Substitutions in an antibody Fv designed against a bacterial DUF1508 protein

The starting design was an antibody Fv set against a bacterial DUF1508 domain-containing protein, with VH supplying most of the interface. No experiment stands behind the structures or binding outcomes described here; all are predictions.

Target sequence: MAKFVISRSTNAQYYFTFHGDNGERMLLSEMYVTKQSAINGAGAAKAASPYDKNYSRLTASNNQPYFLLKAENGQVLGVSETYSSTYARDTAIDTMKRTAPSASIVDNT

Starting design: VH: EVQLVESGGVVVQPGGSLRLSCAASGFTYIVLYSSWVRQAPGKGLEWVSLILFLGGTTYYADSVKGRFTISRDNSKNSLYLQMSSLRAEDTALYYCASETYDSWDYGDPFDYVWGKGTTVTVSS VL: DIQMTQSPSSLSASVGDRVTITCQASQVIDTALNWYQQKPGKAPKLLIYDASKLQTGVPSRFSGSGSGTDFTFTISSLQPEDIATYYCQQVYSYPYTFGPGTKVDIK

The predicted pose of the binder on its target:
Amino acid sequence: MAKFVISRSTNAQYYFTFHGDNGERMLLSEMYVTKQSAINGAGAAKAASPYDKNYSRLTASNNQPYFLLKAENGQVLGVSETYSSTYARDTAIDTMKRTAPSASIVDNT
Amino acid sequence: EVQLVESGGVVVQPGGSLRLSCAASGFTYIVLYSSWVRQAPGKGLEWVSLILFLGGTTYYADSVKGRFTISRDNSKNSLYLQMSSLRAEDTALYYCASETYDSWDYGDPFDYVWGKGTTVTVSS
Amino acid sequence: DIQMTQSPSSLSASVGDRVTITCQASQVIDTALNWYQQKPGKAPKLLIYDASKLQTGVPSRFSGSGSGTDFTFTISSLQPEDIATYYCQQVYSYPYTFGPGTKVDIK
């Protein structure tokens, strides 16, 4: 089941990840000082996720495609893993657009 | 598996400058944060600097503020420490460390990885 | 800055013994406390984060507890490969600070 997961980092901050229906991690956020800020960030990612214009399609230094999810104001909400092909990356974006808008937010701290 | 390799440590005179590099190898692309930690000969660990992944916010120990600059080049998967106005007390083994995303191991927490260190000697 | 102390500074114990190390912060740091192992000639290794959370791949004989200012690190059954210096580190506020270390040897 697709979900946003709130986790504690080893420097005592918070972050969220997005997981698809088969448990695959698809998005990693930046660090937040408080748990509530990470929850709010996950909410912003959820709200931004339906709209293709909020996804930036990029290529990493190892020549693998990845994407960013951005808020309307251009703020980066999260970054994907790298993928083996642009097809795989674009398929993951489509999956996220479909599943993230209704995903629950889970506290794993 | 992620490996971190530091380089650039040499003998340098007081007042000199030096740039340390930390290259990630293996399958790591995304980190939560990276840091530099140093250890003077026969002494304990001392935190030096930290950079957050998204946003790039940087933090420094008081002893190095204004002299050292941490930076990150995500396109090269590399972390840097630009050191200037070096002093004898900066002599140490410098480690880089990162909390990293391992995209190969879905469901697992991030790893926390240290390099082997690079030695900086500031000698008159 | 938050100062960290550790006790004892060194200890010797037999294989199989329970080993306990304490760490104190000069201010409340909630659970923002890590424990590291550094074997002679090697880089440190994170064992415990957030006071009590075991890092991936770390044997279950290692554990941590505490919150606020007082923290405890335990090796439930000391093994020969556990000879090392153990450091605590607060990660509550910048600058992050390490304890002075506790050297653990086998009798």

Numbering is sequential along each chain, and residues not marked VH or VL belong to the target. Both antibody chains gathered around the target's Thr10 and Asn11 loop, while VL Asp50 paired with nearby Arg8. CDR-H3 also reached Arg25, and hydrophobic side chains from the VH loops lay against Tyr15, Leu28, Met31 and Val79. At each step a script made a substitution in the parent, meaning the best design so far.

Step 1 put histidine in place of VL Tyr49, in the framework, and the variant's predicted hold on the target was weaker. The tyrosine had rested against target Thr10. The variant could not be placed reliably on the target, so its contacts offered no explanation. The tyrosine stayed.

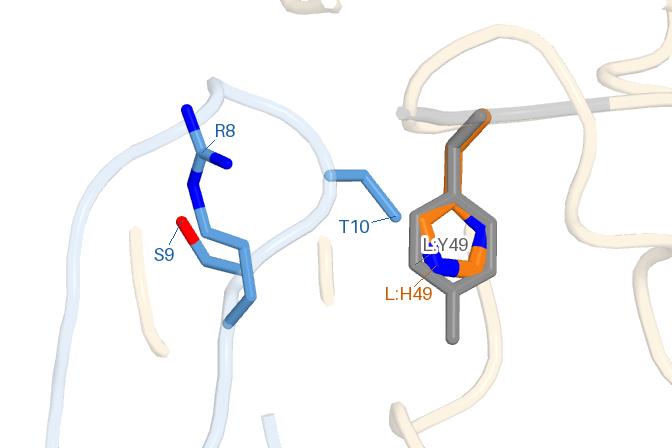
Histidine in place of VL Tyr49 with target Arg8, Ser9 and Thr10, showing the old side chain in gray, the new one in orange and target residues in blue. Each close-up shows one of several predicted models, with close polar atoms joined by dashes; only those that persist from model to model count as bonds in the text.

Step 2 compared tyrosine in place of VH Asp108, in CDR-H3, with the parent, and the computed outcome was negative for binding. The aspartate had shared a backbone hydrogen bond with target Arg25, whereas the variant had no trustworthy pose. Side chains influence the shape of a loop, so a bulky ring may have disturbed even a backbone contact. The aspartate was retained.

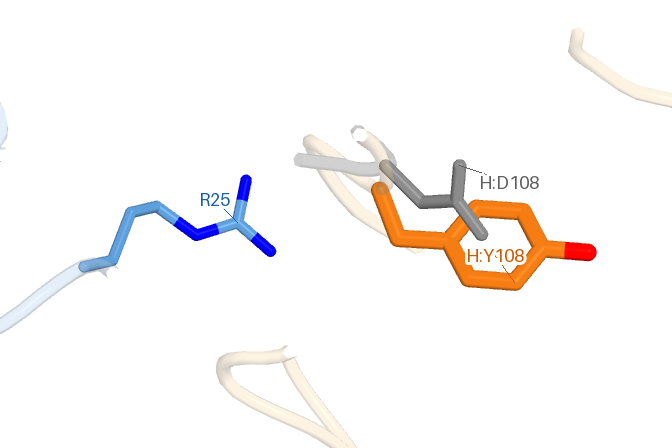
Tyrosine in place of VH Asp108, with target Arg25.

Step 3 placed glycine at VH Tyr101, in CDR-H3, and by the model's reckoning the variant was a stronger binder than the parent. The tyrosine had leaned on target Arg25. Glycine made no lasting contact, but VH Phe53 now met target Leu28. Removing the ring, or allowing the backbone more freedom, may have helped the surrounding loops settle. This variant became the parent.

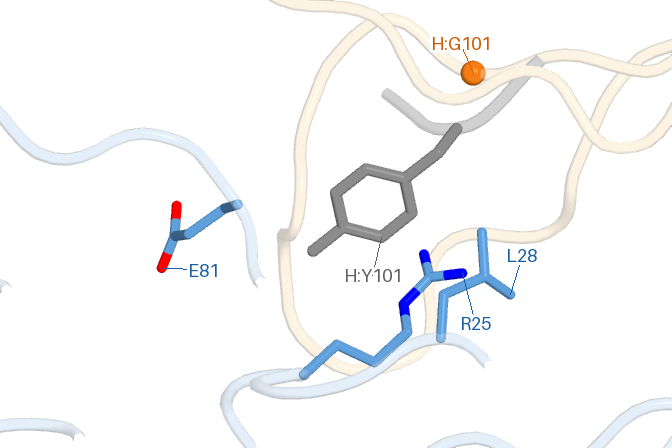
Glycine in place of VH Tyr101, with target Arg25, Leu28 and Glu81.

When step 4 introduced serine in place of VH Trp104, in CDR-H3, predicted binding was left essentially unchanged. In the parent, the tryptophan had spread across target Arg25, Met26, Leu27, Leu28, Ser80 and Glu81, while serine held no persistent contact. New interactions may have compensated: VH Ser103 hydrogen-bonded to Thr82, VH Leu32 met Met31, and VH Phe110 met Leu28, although VH Ser75 stopped packing against Ser61. A broad footprint thus did not make a residue indispensable. With nothing gained, the tryptophan stayed.

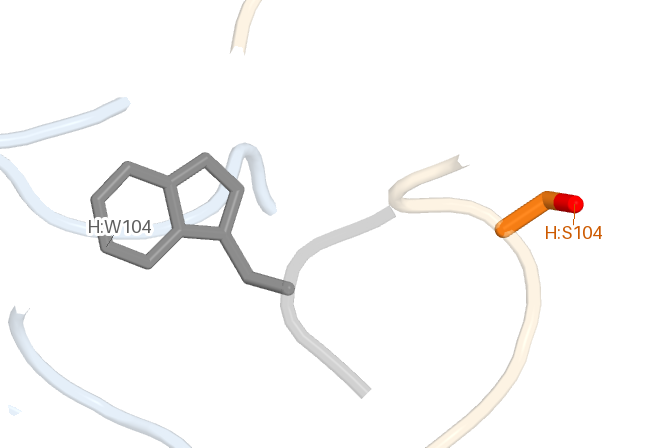
Serine in place of VH Trp104, with the old binder laid onto the new pose and no target residue close enough to draw.

In step 5, tyrosine in place of VH Glu99, in CDR-H3, yielded a far looser predicted binder. The glutamate had fitted against target Ser9 and Thr10, hydrogen-bonding to both the backbone and side chain of Thr10. The variant found no dependable pose. A carboxylate can accept hydrogen bonds from an amide and a hydroxyl at once, an arrangement the larger phenol probably could not reproduce. The substitution was dropped.

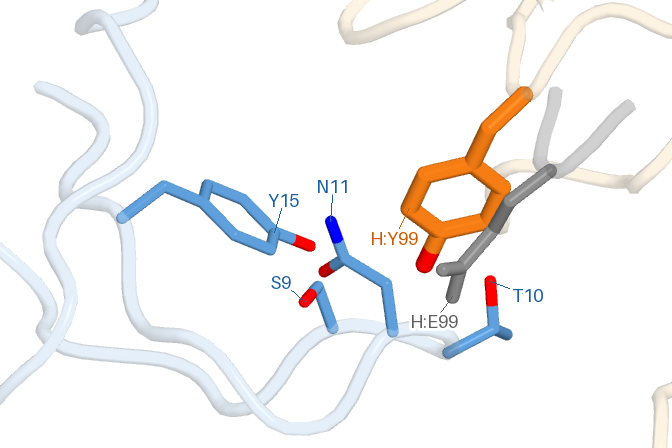
Tyrosine in place of VH Glu99, with target Ser9, Thr10, Asn11 and Tyr15.

Step 6 put asparagine in place of VH Phe110, in CDR-H3, and the modelled hold on the target was about the same. Phenylalanine had packed against target Tyr15, and asparagine hydrogen-bonded to it instead. Tyrosine offers both a ring and a hydroxyl, so one kind of contact plausibly stood in for the other. Elsewhere, VH Leu54 gained Val79 and VH Tyr106 gained Lys3 and His19, while VH Ser75 lost its packing with Ser61. The parent was kept.

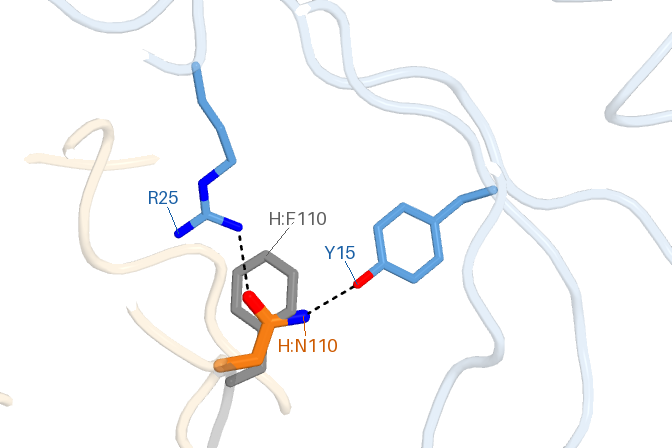
Asparagine in place of VH Phe110, with target Tyr15 and Arg25.

Step 7 tested glutamate in place of VL Asp50, in CDR-L2, and the computed outcome was negative for binding. Both acids lay against target Arg8 and formed a salt bridge with it. VH Ser75 lost its packing with Ser61, but that had happened before without penalty, so the contacts did not explain the result. The longer, more flexible glutamate may have been costlier to hold in position. The aspartate remained.

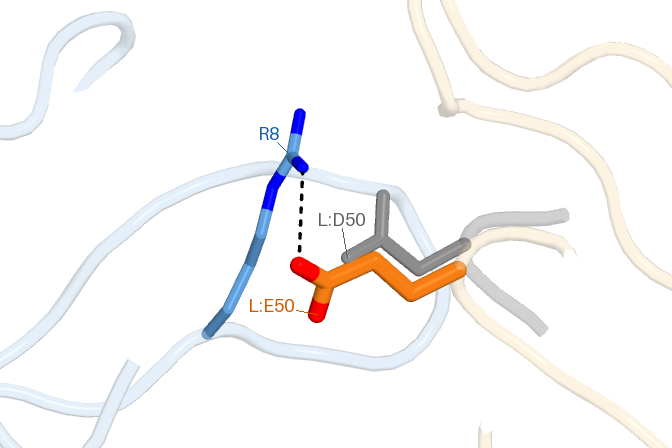
Glutamate in place of VL Asp50, with target Arg8.

Step 8 put leucine in place of VH Ile30, in CDR-H1, and the model judged the variant a stronger binder than the parent. Isoleucine had only grazed target Leu28, and leucine brushed both Leu28 and Arg25. VH Leu32 gained packing with Met31, while VH Phe53 lost it with Leu28 and VH Ser75 with Ser61. Moving the side chain's branch away from the backbone may have eased the loop's fit against this hydrophobic patch. The leucine was carried forward alongside VH Gly101.

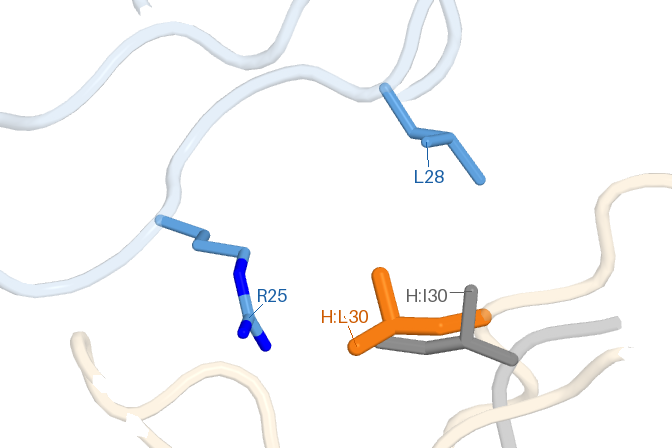
Leucine in place of VH Ile30, with target Arg25 and Leu28.

When step 9 introduced serine in place of VH Gly55, in CDR-H2, predicted binding was greatly improved. Glycine had made no consistent contact, serine only skimmed target Glu30, and neighbouring VH Leu54 lost its contact with Ser29. These small changes did not account for so large a gain. One possibility is that serine, being less flexible than glycine, steadied the loop. It joined the earlier substitutions in the new parent.

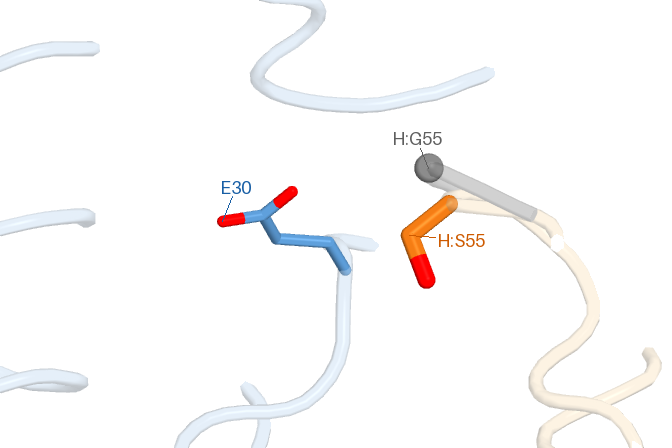
Serine in place of VH Gly55, with target Glu30.

In step 10, valine in place of VH Tyr33, in CDR-H1, yielded a much looser binder in the prediction. The tyrosine had hydrogen-bonded to target Thr10 and lain against Asn11. No reliable pose emerged for the variant. Valine has neither the hydroxyl nor the reach of tyrosine, so it probably left this target loop poorly supported. The tyrosine was kept.

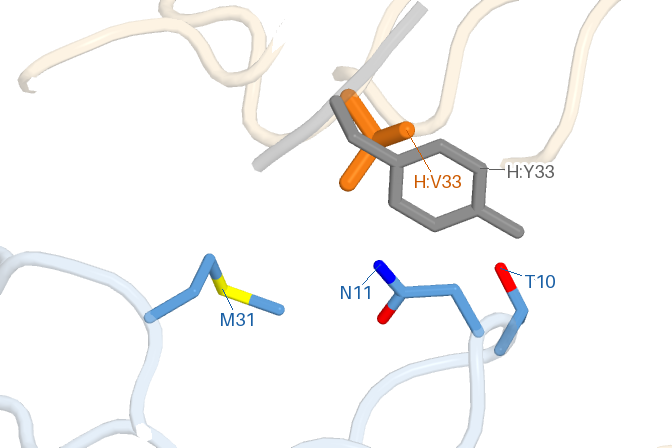
Valine in place of VH Tyr33, with target Thr10, Asn11 and Met31.

Step 11 put phenylalanine in place of VL Val91, in CDR-L3, and the variant's predicted hold was far weaker. Valine had sat against target Asn11, while phenylalanine extended to Thr10 and Ala12 as well. VH Phe110 gained Leu28, but VH Asp105 lost its backbone hydrogen bond with Arg25. The added contact may have reflected crowding around a loop that was already closely enclosed. The valine stayed.

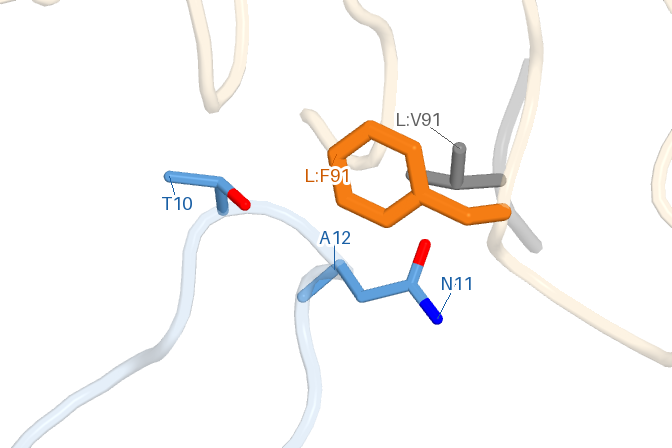
Phenylalanine in place of VL Val91, with target Thr10, Asn11 and Ala12.

Step 12 compared proline in place of VH Asp105, in CDR-H3, with the parent, and the computed outcome was negative for binding. The aspartate's backbone hydrogen bond with target Arg25 gave way to glancing contact with Glu24 and Arg25. VH Ser103 and VH Trp104 also lost their backbone hydrogen bonds with Arg25, and the tryptophan no longer packed against it. Proline restricts the backbone and lacks an amide hydrogen, so it probably distorted this whole stretch. New contacts from VH Leu30 to Glu81, VH Tyr106 to Asn22 and VH Phe110 to Leu28 evidently did not compensate, and the parent stood.

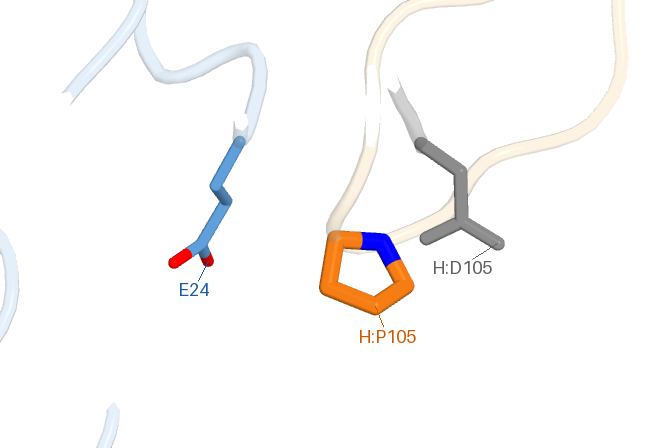
Proline in place of VH Asp105, with target Glu24.

Step 13 put isoleucine in place of VH Phe110, in CDR-H3, and by the model's reckoning this was a far weaker binder than the parent. The contact with target Tyr15 disappeared, and isoleucine found no stable partner. VH Leu52 also lost Met31, VH Leu54 lost Gly78, and VH Ser75 lost its backbone hydrogen bond with Ser61, though VH Leu30 reached Glu81 and VL Tyr96 hydrogen-bonded to Asn11. Since asparagine had been tolerated here in an earlier parent, engaging Tyr15 seemed to matter more than being hydrophobic. The phenylalanine remained.

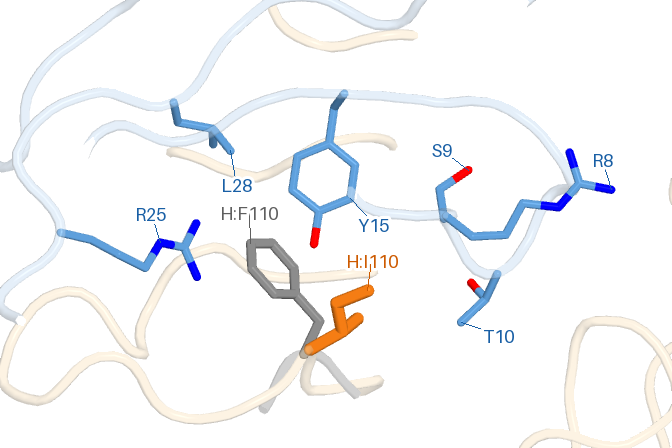
Isoleucine in place of VH Phe110, with target Arg8, Ser9, Thr10, Tyr15, Arg25 and Leu28.

When step 14 introduced arginine in place of VH Tyr112, in CDR-H3, predicted binding was greatly weakened. Either residue made only faint contact with target Thr10. VL Asp50 lost its packing with Arg8, and VH Leu54 regained Ser29, which left the size of the loss unexplained. The tyrosine may have supported the antibody's own loop, or a positive charge may have been unwelcome on a surface facing target arginines. The substitution was discarded.

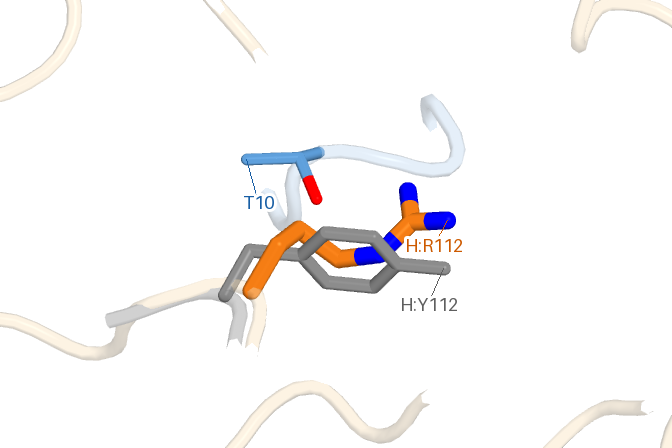
Arginine in place of VH Tyr112, with target Thr10.

In step 15, phenylalanine in place of VH Leu30, in CDR-H1, yielded a looser predicted binder. Leucine by now packed against target Leu28, and phenylalanine did likewise. VH Phe110 also reached Leu28, but VH Ser103 lost its backbone hydrogen bond with Arg25, perhaps because the larger ring nudged CDR-H3. Taken with the isoleucine comparison, this suggested that shape mattered among hydrophobic residues here. The leucine was retained.

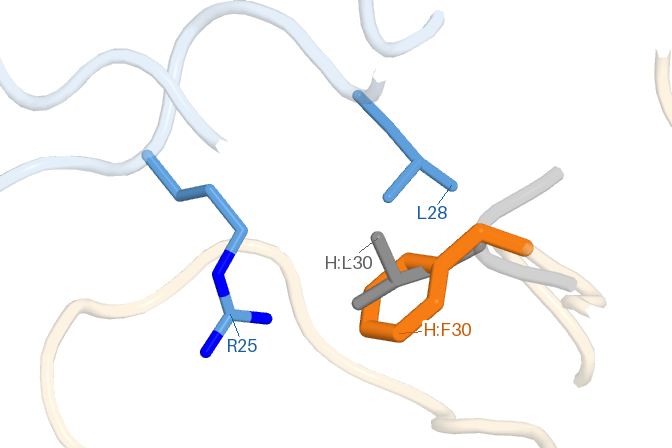
Phenylalanine in place of VH Leu30, with target Arg25 and Leu28.

Step 16 put serine in place of VL Tyr49, in the framework, and the modelled hold on the target was essentially unchanged. Serine still nestled against target Thr10. VL Tyr96 gained a hydrogen bond to Asn11, while backbone hydrogen bonds from VH Ser75 to Ser61 and VH Asp105 to Arg25 lapsed, as did the packing of VL Asp50 against Arg8. A ring was apparently unnecessary here, so the earlier loss may have been particular to histidine. The parent was kept.

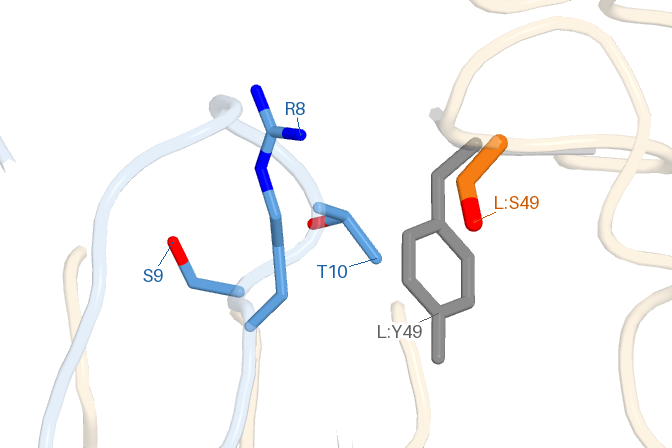
Serine in place of VL Tyr49, with target Arg8, Ser9 and Thr10.

Step 17 tested glycine in place of VL Ala32, in CDR-L1, and the computed outcome was flat for binding. Both residues merely grazed target Ala12, and elsewhere VH Ser75 gained packing with Ser61. The alanine's methyl group seemed to contribute little, and the substitution was not carried forward.

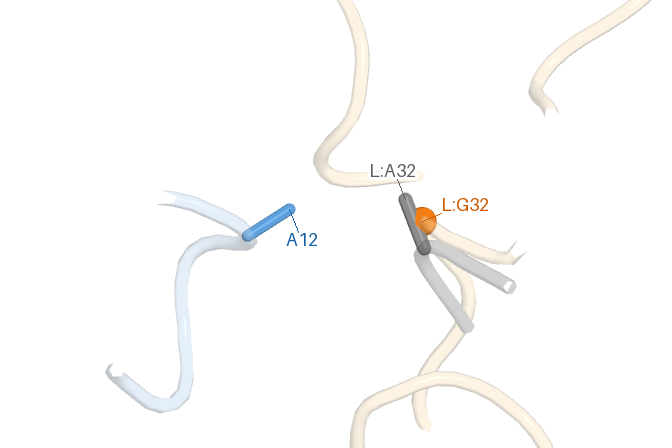
Glycine in place of VL Ala32, with target Ala12.

The best design overall carried glycine in place of VH Tyr101, leucine in place of VH Ile30 and serine in place of VH Gly55. It was predicted to bind far better than the starting design, and its interface was modelled with confidence.

Final design: VH: EVQLVESGGVVVQPGGSLRLSCAASGFTYLVLYSSWVRQAPGKGLEWVSLILFLSGTTYYADSVKGRFTISRDNSKNSLYLQMSSLRAEDTALYYCASETGDSWDYGDPFDYVWGKGTTVTVSS VL: DIQMTQSPSSLSASVGDRVTITCQASQVIDTALNWYQQKPGKAPKLLIYDASKLQTGVPSRFSGSGSGTDFTFTISSLQPEDIATYYCQQVYSYPYTFGPGTKVDIK

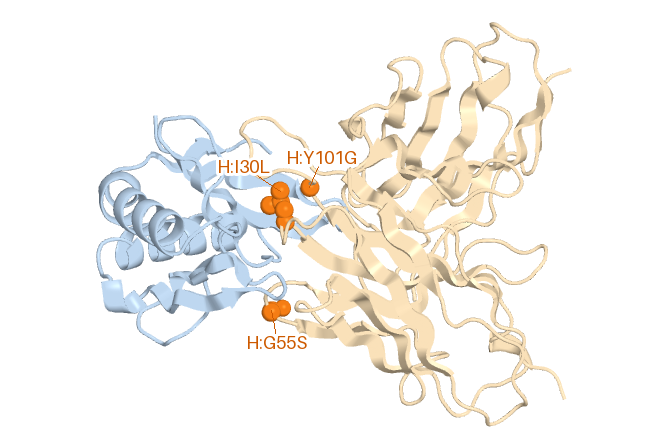
The whole final complex, with the target pale blue, the binder pale orange and the side chains that differ from the start as orange spheres.

For this target, the predictions favored a close, polar fit around Thr10 and Asn11, with a carboxylate at VH 99, a tyrosine at VH 33 and a compact side chain at VL 91. Aspartate suited Arg8 better than glutamate at VL 50. VH 110 fared best when it engaged Tyr15, whether by a ring or a hydrogen bond. Around Arg25, the preference was for intact backbone hydrogen bonds from VH 103 to 105 and VH 108, with glycine at VH 101. Leucines at VH 30, 32, 52 and 54 covered the surface around Leu28, Met31 and Val79, though only VH 30 was varied, and serine was strongly preferred to glycine at VH 55.

Serine at VH 104 or VL 49 and glycine at VL 32 were tolerated without gain. The predictions argued against tyrosine at VH 99 or 108, phenylalanine at VH 30 or VL 91, valine at VH 33, proline at VH 105, isoleucine at VH 110, arginine at VH 112 and histidine at VL 49. Overall, they favored preserving the polar anchors and refining the VH loops around them without adding bulky rings.